Edits to a nanobody against a DUF2171 domain-containing protein

The binder, a nanobody, covers a surface of beta strands and adjoining loops on a DUF2171 domain-containing protein from a Deltaproteobacteria bacterium. Nothing here is measured in a laboratory: structures and outcomes alike are computed.

Target sequence: MDNQDRPAPPAASAPADQFYRGRIVRLSSGRQSGVVQSYSTGREIPFAFAHVVVLGDKRRFDDLHIATEVAYDVSWTSSGLRISVMKILN

Starting binder sequence: QVQLQESGGGLVQPGGSLRLSCAASGSITSINNAGWYRQAPGKQREPVAISGSGGRTDYAEPVKGRFTISRDNAQNKVYLQMNSLKPEDTAVYYCWLFALGLDPPSWGQGTQVTVSS

Residues are numbered sequentially along each chain, without an antibody numbering scheme. Each variant is compared with the template, the best design so far, which is initially the starting binder.

Binding-wise, the Phe98Ser+Leu100Phe variant is predicted to be impaired. In the template's CDR3, Phe98 packs against target Val53, Ser75 and Ser84, and Leu100 against target Trp76. The variant has no reliable modelled pose, and this pairing alone cannot separate the two edits.

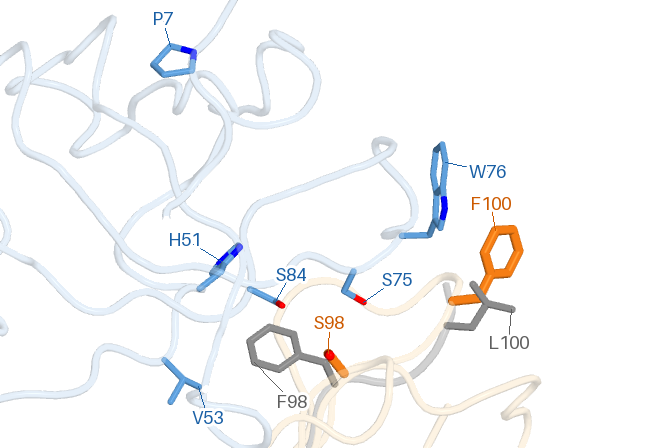
Phe98Ser+Leu100Phe near target Val53, Ser75, Trp76 and Ser84, with old side chains gray, new ones orange and target residues blue. These views use one predicted model apiece and draw its polar contacts as dashes; some don't hold up in repeat predictions, and the text doesn't count them.

With Phe98Ser alone, the target is expected to find the binder a much looser partner. No dependable pose emerges, but serine is probably too small to fill the ring's space. This edit could therefore account for the preceding loss.

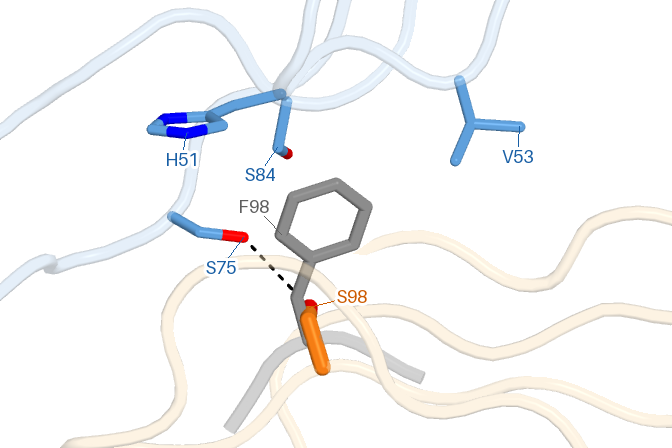
Phe98Ser with target His51, Val53, Ser75 and Ser84.

The Ile50Gln variant is modelled as a far worse binder than the template. Ile50, in CDR2, rests on a hydrophobic patch of target Phe19, Leu55 and Val85. Glutamine's placement is uncertain, but burying its polar amide there is likely to be costly.

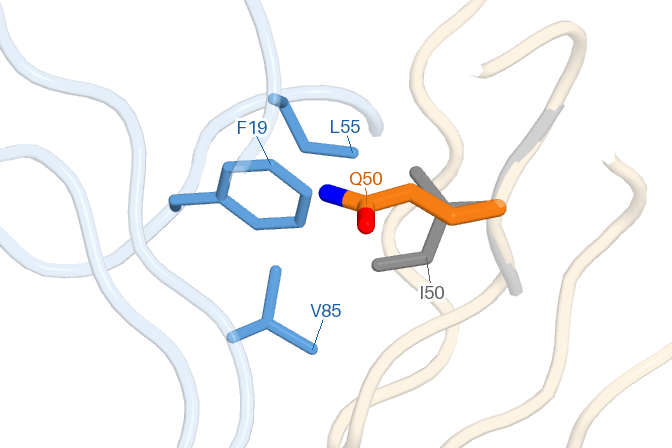
Ile50Gln, laid onto the earlier design's pose, with target Phe19, Leu55 and Val85.

Gly101Asn, in CDR3, disfavors predicted binding. Gly101 forms a main-chain hydrogen bond with the backbone of target Trp76. The variant's pose is unresolved, though a side chain may hinder that close approach.

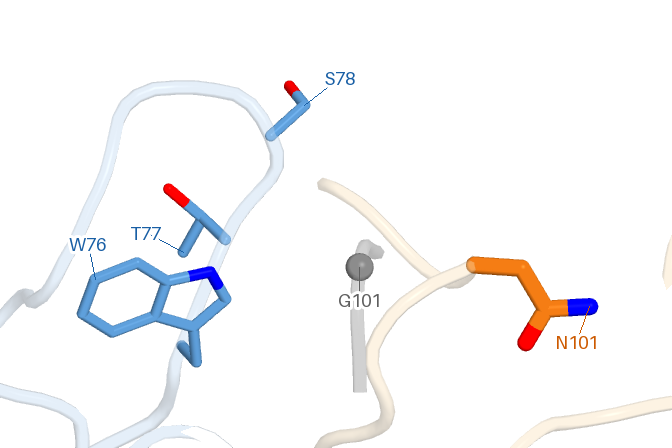
Gly101Asn, laid onto the earlier design's pose, with target Trp76, Thr77 and Ser78.

Computed binding is impaired in the Gly101Ser variant. Even this small side chain leaves no trustworthy pose, suggesting that the bond to target Trp76 relies on glycine's compactness or backbone freedom.

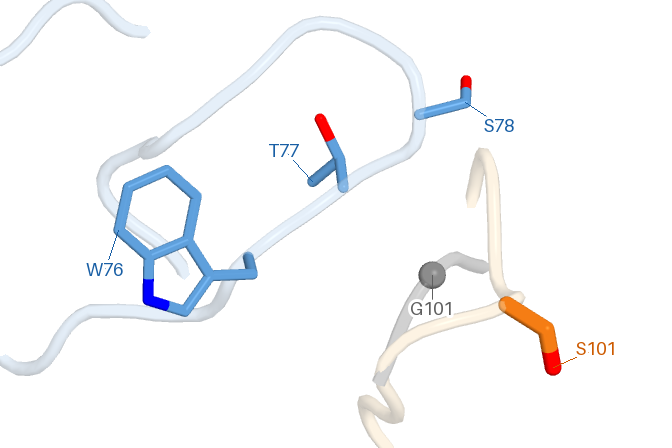
Gly101Ser with target Trp76, Thr77 and Ser78.

If Phe98Gly is introduced, the predicted partnership becomes much looser. Glycine removes the whole side chain that lay against target Val53, Ser75 and Ser84. The pose is uncertain, but as with serine, lost packing is the likely cause.

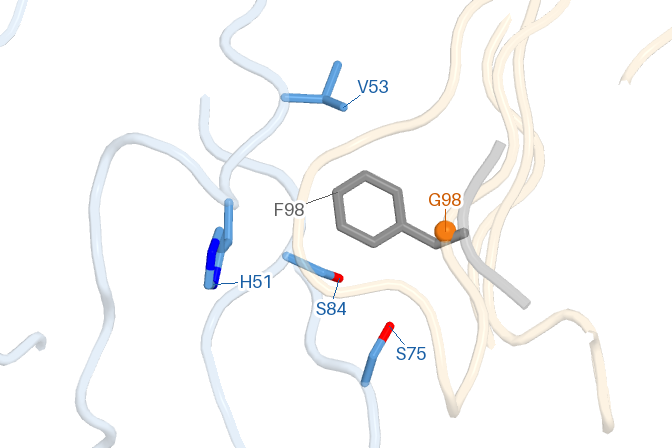
Phe98Gly with target His51, Val53, Ser75 and Ser84.

The Ile50Leu+Asp58Val variant is expected to bind worse than the template. Both CDR2 residues originally touch target Phe19. Leucine keeps position 50 hydrophobic with different branching, while valine removes a charge. With no reliable pose and simultaneous edits, the cause remains open.

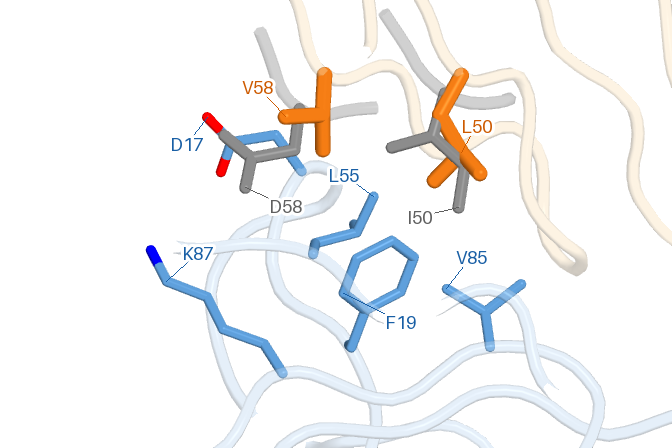
Ile50Leu+Asp58Val with target Phe19, Leu55, Val85 and Lys87.

Asn33Val, in CDR1, strongly disfavors modelled binding. Asn33 hydrogen-bonds to target Asp73, Ser84 and the Val74 backbone, and lies against target Val85. No firm pose is found, but valine's side chain cannot make such bonds.

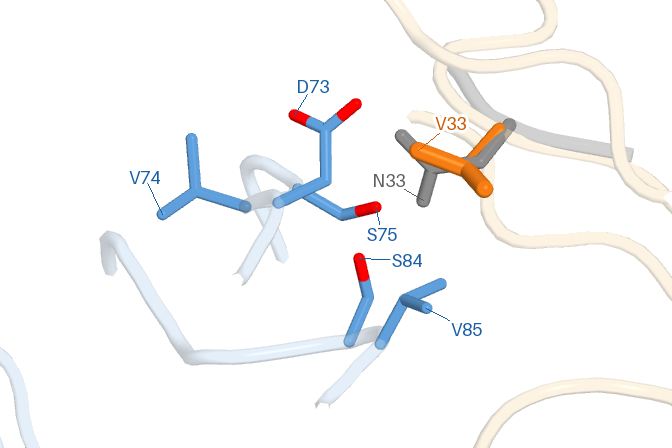
Asn33Val with target Asp73, Val74, Ser75, Ser84 and Val85.

For the Asn33Tyr variant, predicted binding is severely impaired. Its pose is undetermined. Tyrosine can form hydrogen bonds, but its hydroxyl sits beyond a bulky ring, probably too far out to replace the short amide.

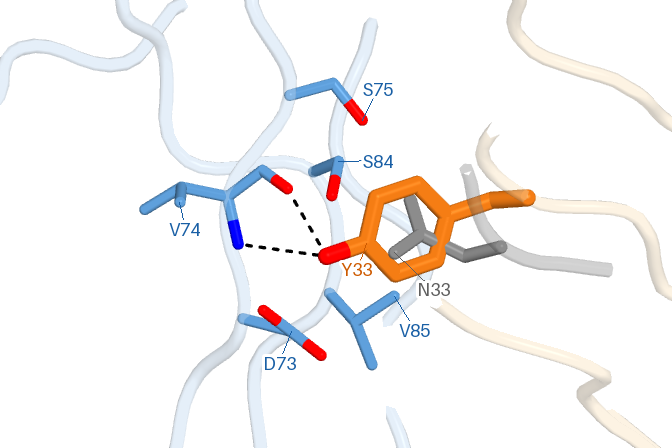
Asn33Tyr with target Asp73, Val74, Ser75, Ser84 and Val85.

With Asn33Phe, the target is expected to meet a much looser partner. Phenylalanine brings bulk without a polar group and gives no credible pose. Together, these substitutions suggest that the site beside target Asp73 and Ser84 needs a compact, polar residue.

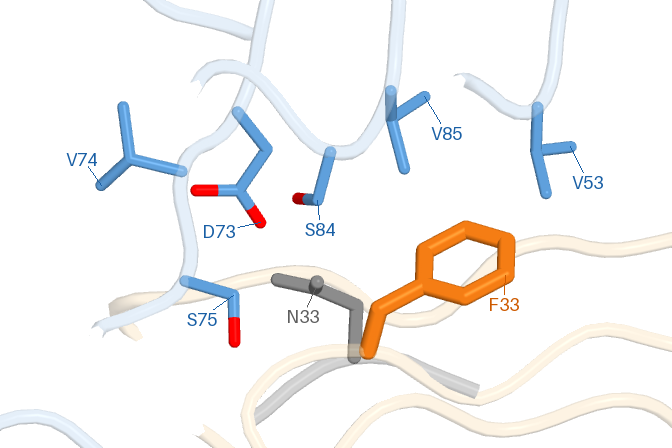
Asn33Phe, laid onto the earlier design's pose, with target Asp73, Val74, Ser84 and Val85.

The Gly101Thr variant is a worse binder than the template in the prediction. Its pose is unsettled, but like asparagine and serine, branched threonine plausibly restricts the loop where it meets the backbone of target Trp76.

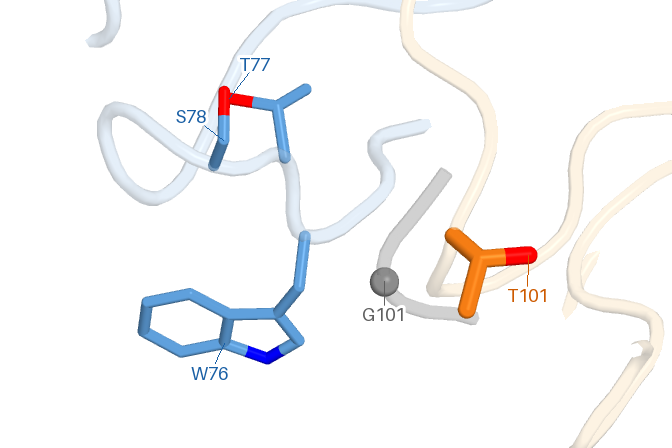
Gly101Thr with target Trp76, Thr77 and Ser78.

Gly52Arg+Asp58Asn, in CDR2, strongly disfavors computed binding. In the template, Gly52 only grazes target Asp73, and Asp58 lies against target Phe19. Arginine might crowd the interface, or the lost negative charge might matter, but no dependable pose distinguishes these possibilities. The starting binder remains the template.

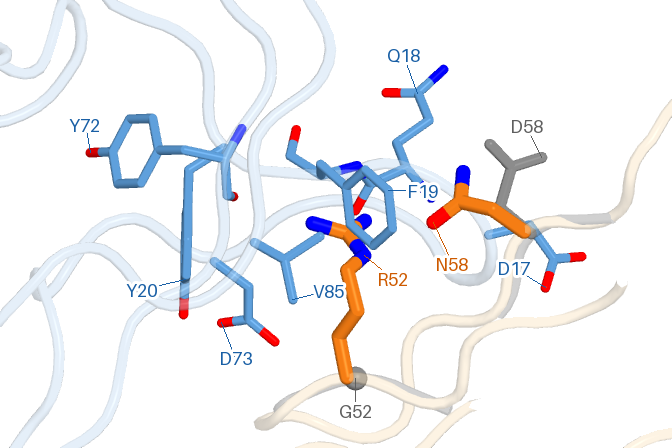
Gly52Arg+Asp58Asn, laid onto the earlier design's pose, with target Phe19, Tyr20 and Asp73.

Binding-wise, the Ile50Tyr variant is predicted to be improved. Tyrosine keeps the packing against target Phe19, Leu55 and Val85, and also reaches target Asp73, with which it forms a hydrogen bond. The ring seems to provide hydrophobic coverage while leaving its hydroxyl at the patch's polar edge. Binder Asn33 loses its bond to the target Val74 backbone, and binder Arg56 its packing on target Phe19. This variant becomes the template.

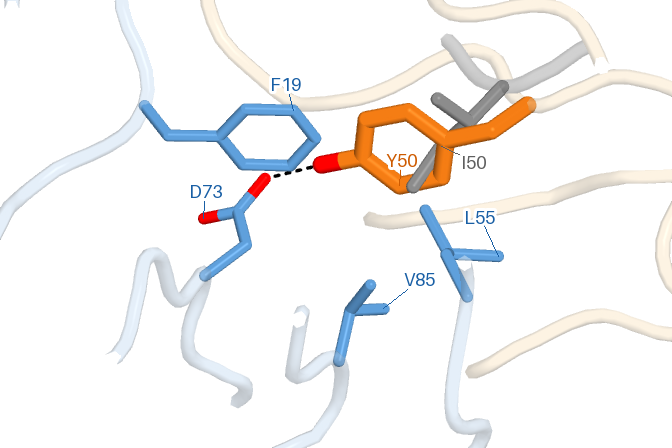
Ile50Tyr with target Phe19, Leu55, Asp73 and Val85.

If Leu102Tyr is added, the target is expected to find the binder a tighter partner. Old and new CDR3 residues both only brush target Trp76 and Thr77, so the contacts do not explain the gain. The edit is carried forward.

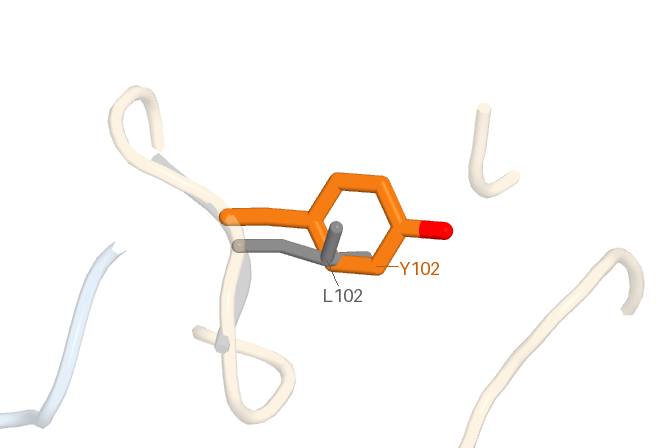
Leu102Tyr, with no target residue close enough to be drawn.

The Tyr50Leu variant is modelled as about as good a binder as the template. Leucine gives up the contact and hydrogen bond with target Asp73 but still covers target Phe19, Leu55 and Val85, and binder Arg56 regains its packing on Phe19. Hydrophobic coverage thus appears to matter more than that bond. The result also casts suspicion on Asp58Val in the earlier pairing, although the template has since changed. Tyr50 stays.

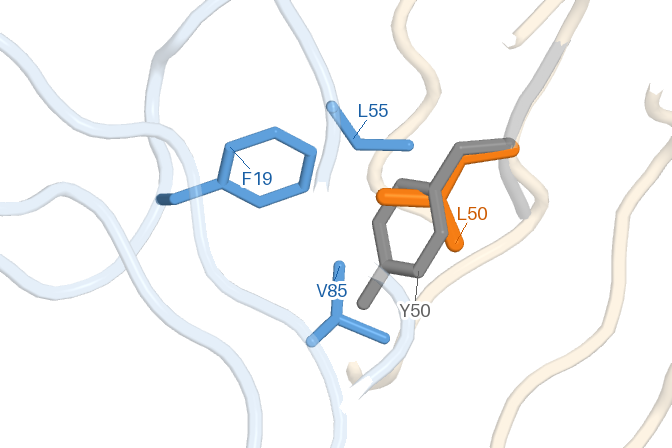
Tyr50Leu, with the old binder laid onto the new pose, beside target Phe19, Leu55 and Val85.

Phe98Trp+Asp103Ser, in CDR3, favors predicted binding. Trp98 retains target Ser75 and Ser84, exchanges Val53 for His51, and hydrogen-bonds to the Ser84 backbone, as an indole NH can and a phenyl ring cannot. Asp103 by now only packs against target His51 and Thr77, whereas Ser103 hydrogen-bonds to His51 while keeping the Thr77 contact. Binder Asn32 also gains a bond to the target Val74 backbone, and binder Trp107 meets target Val53. Neither edit can be credited separately, and both enter the template.

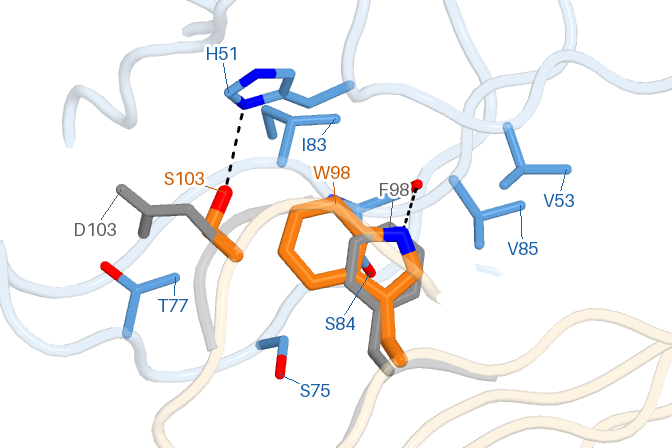
Phe98Trp+Asp103Ser with target His51, Val53, Ser75, Thr77 and Ser84.

Computed binding is improved in the Gly52Ser variant. Serine, like glycine, makes only marginal contact with target Asp73, and binder Asn32 loses its packing against target Ser75. These changes offer no clear reason for the gain. The edit is kept.

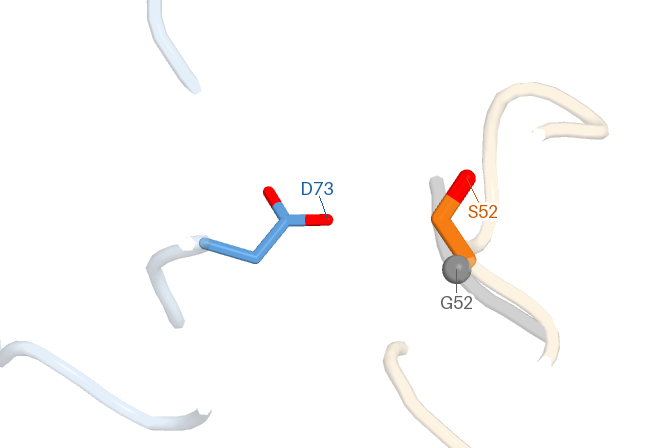
Gly52Ser, with the old binder laid onto the new pose, beside target Asp73.

The best design overall carries Ile50Tyr+Gly52Ser+Phe98Trp+Leu102Tyr+Asp103Ser. It is predicted to bind far better than the starting binder, with a confidently modelled interface.

Final binder sequence: QVQLQESGGGLVQPGGSLRLSCAASGSITSINNAGWYRQAPGKQREPVAYSSSGGRTDYAEPVKGRFTISRDNAQNKVYLQMNSLKPEDTAVYYCWLWALGYSPPSWGQGTQVTVSS

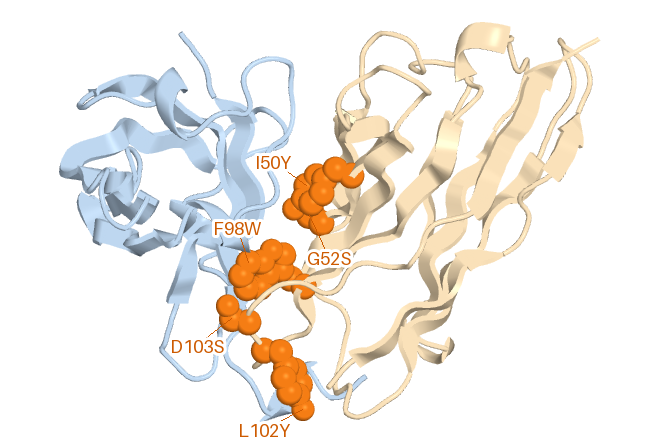
The final complex, with the target pale blue, the binder pale orange and side chains that differ from the start as orange spheres.

Against this target, the predictions favor tyrosine or leucine at binder position 50, covering target Phe19, Leu55 and Val85, and a large aromatic at 98, against target Ser75 and Ser84. Trp98 does best, though it is tested only together with Ser103, which bonds to target His51. They also favor asparagine at 33, bonding to target Ser84, and glycine at 101, bonding to the backbone of target Trp76 and Ser78. Ser52 and Tyr102 help for reasons the contacts leave unclear.

In the final model, binder Arg56 and Asp58 form salt bridges with target Asp73 and Lys87, respectively, and binder Trp96 covers target Val53 and Val85, though none is edited on its own. The predictions argue against glutamine at binder position 50, small residues at 98, hydrophobic or bulky residues at 33, and added side chains at 101. Replacing binder Asp58 also warrants caution, since both paired edits that do so lower predicted binding.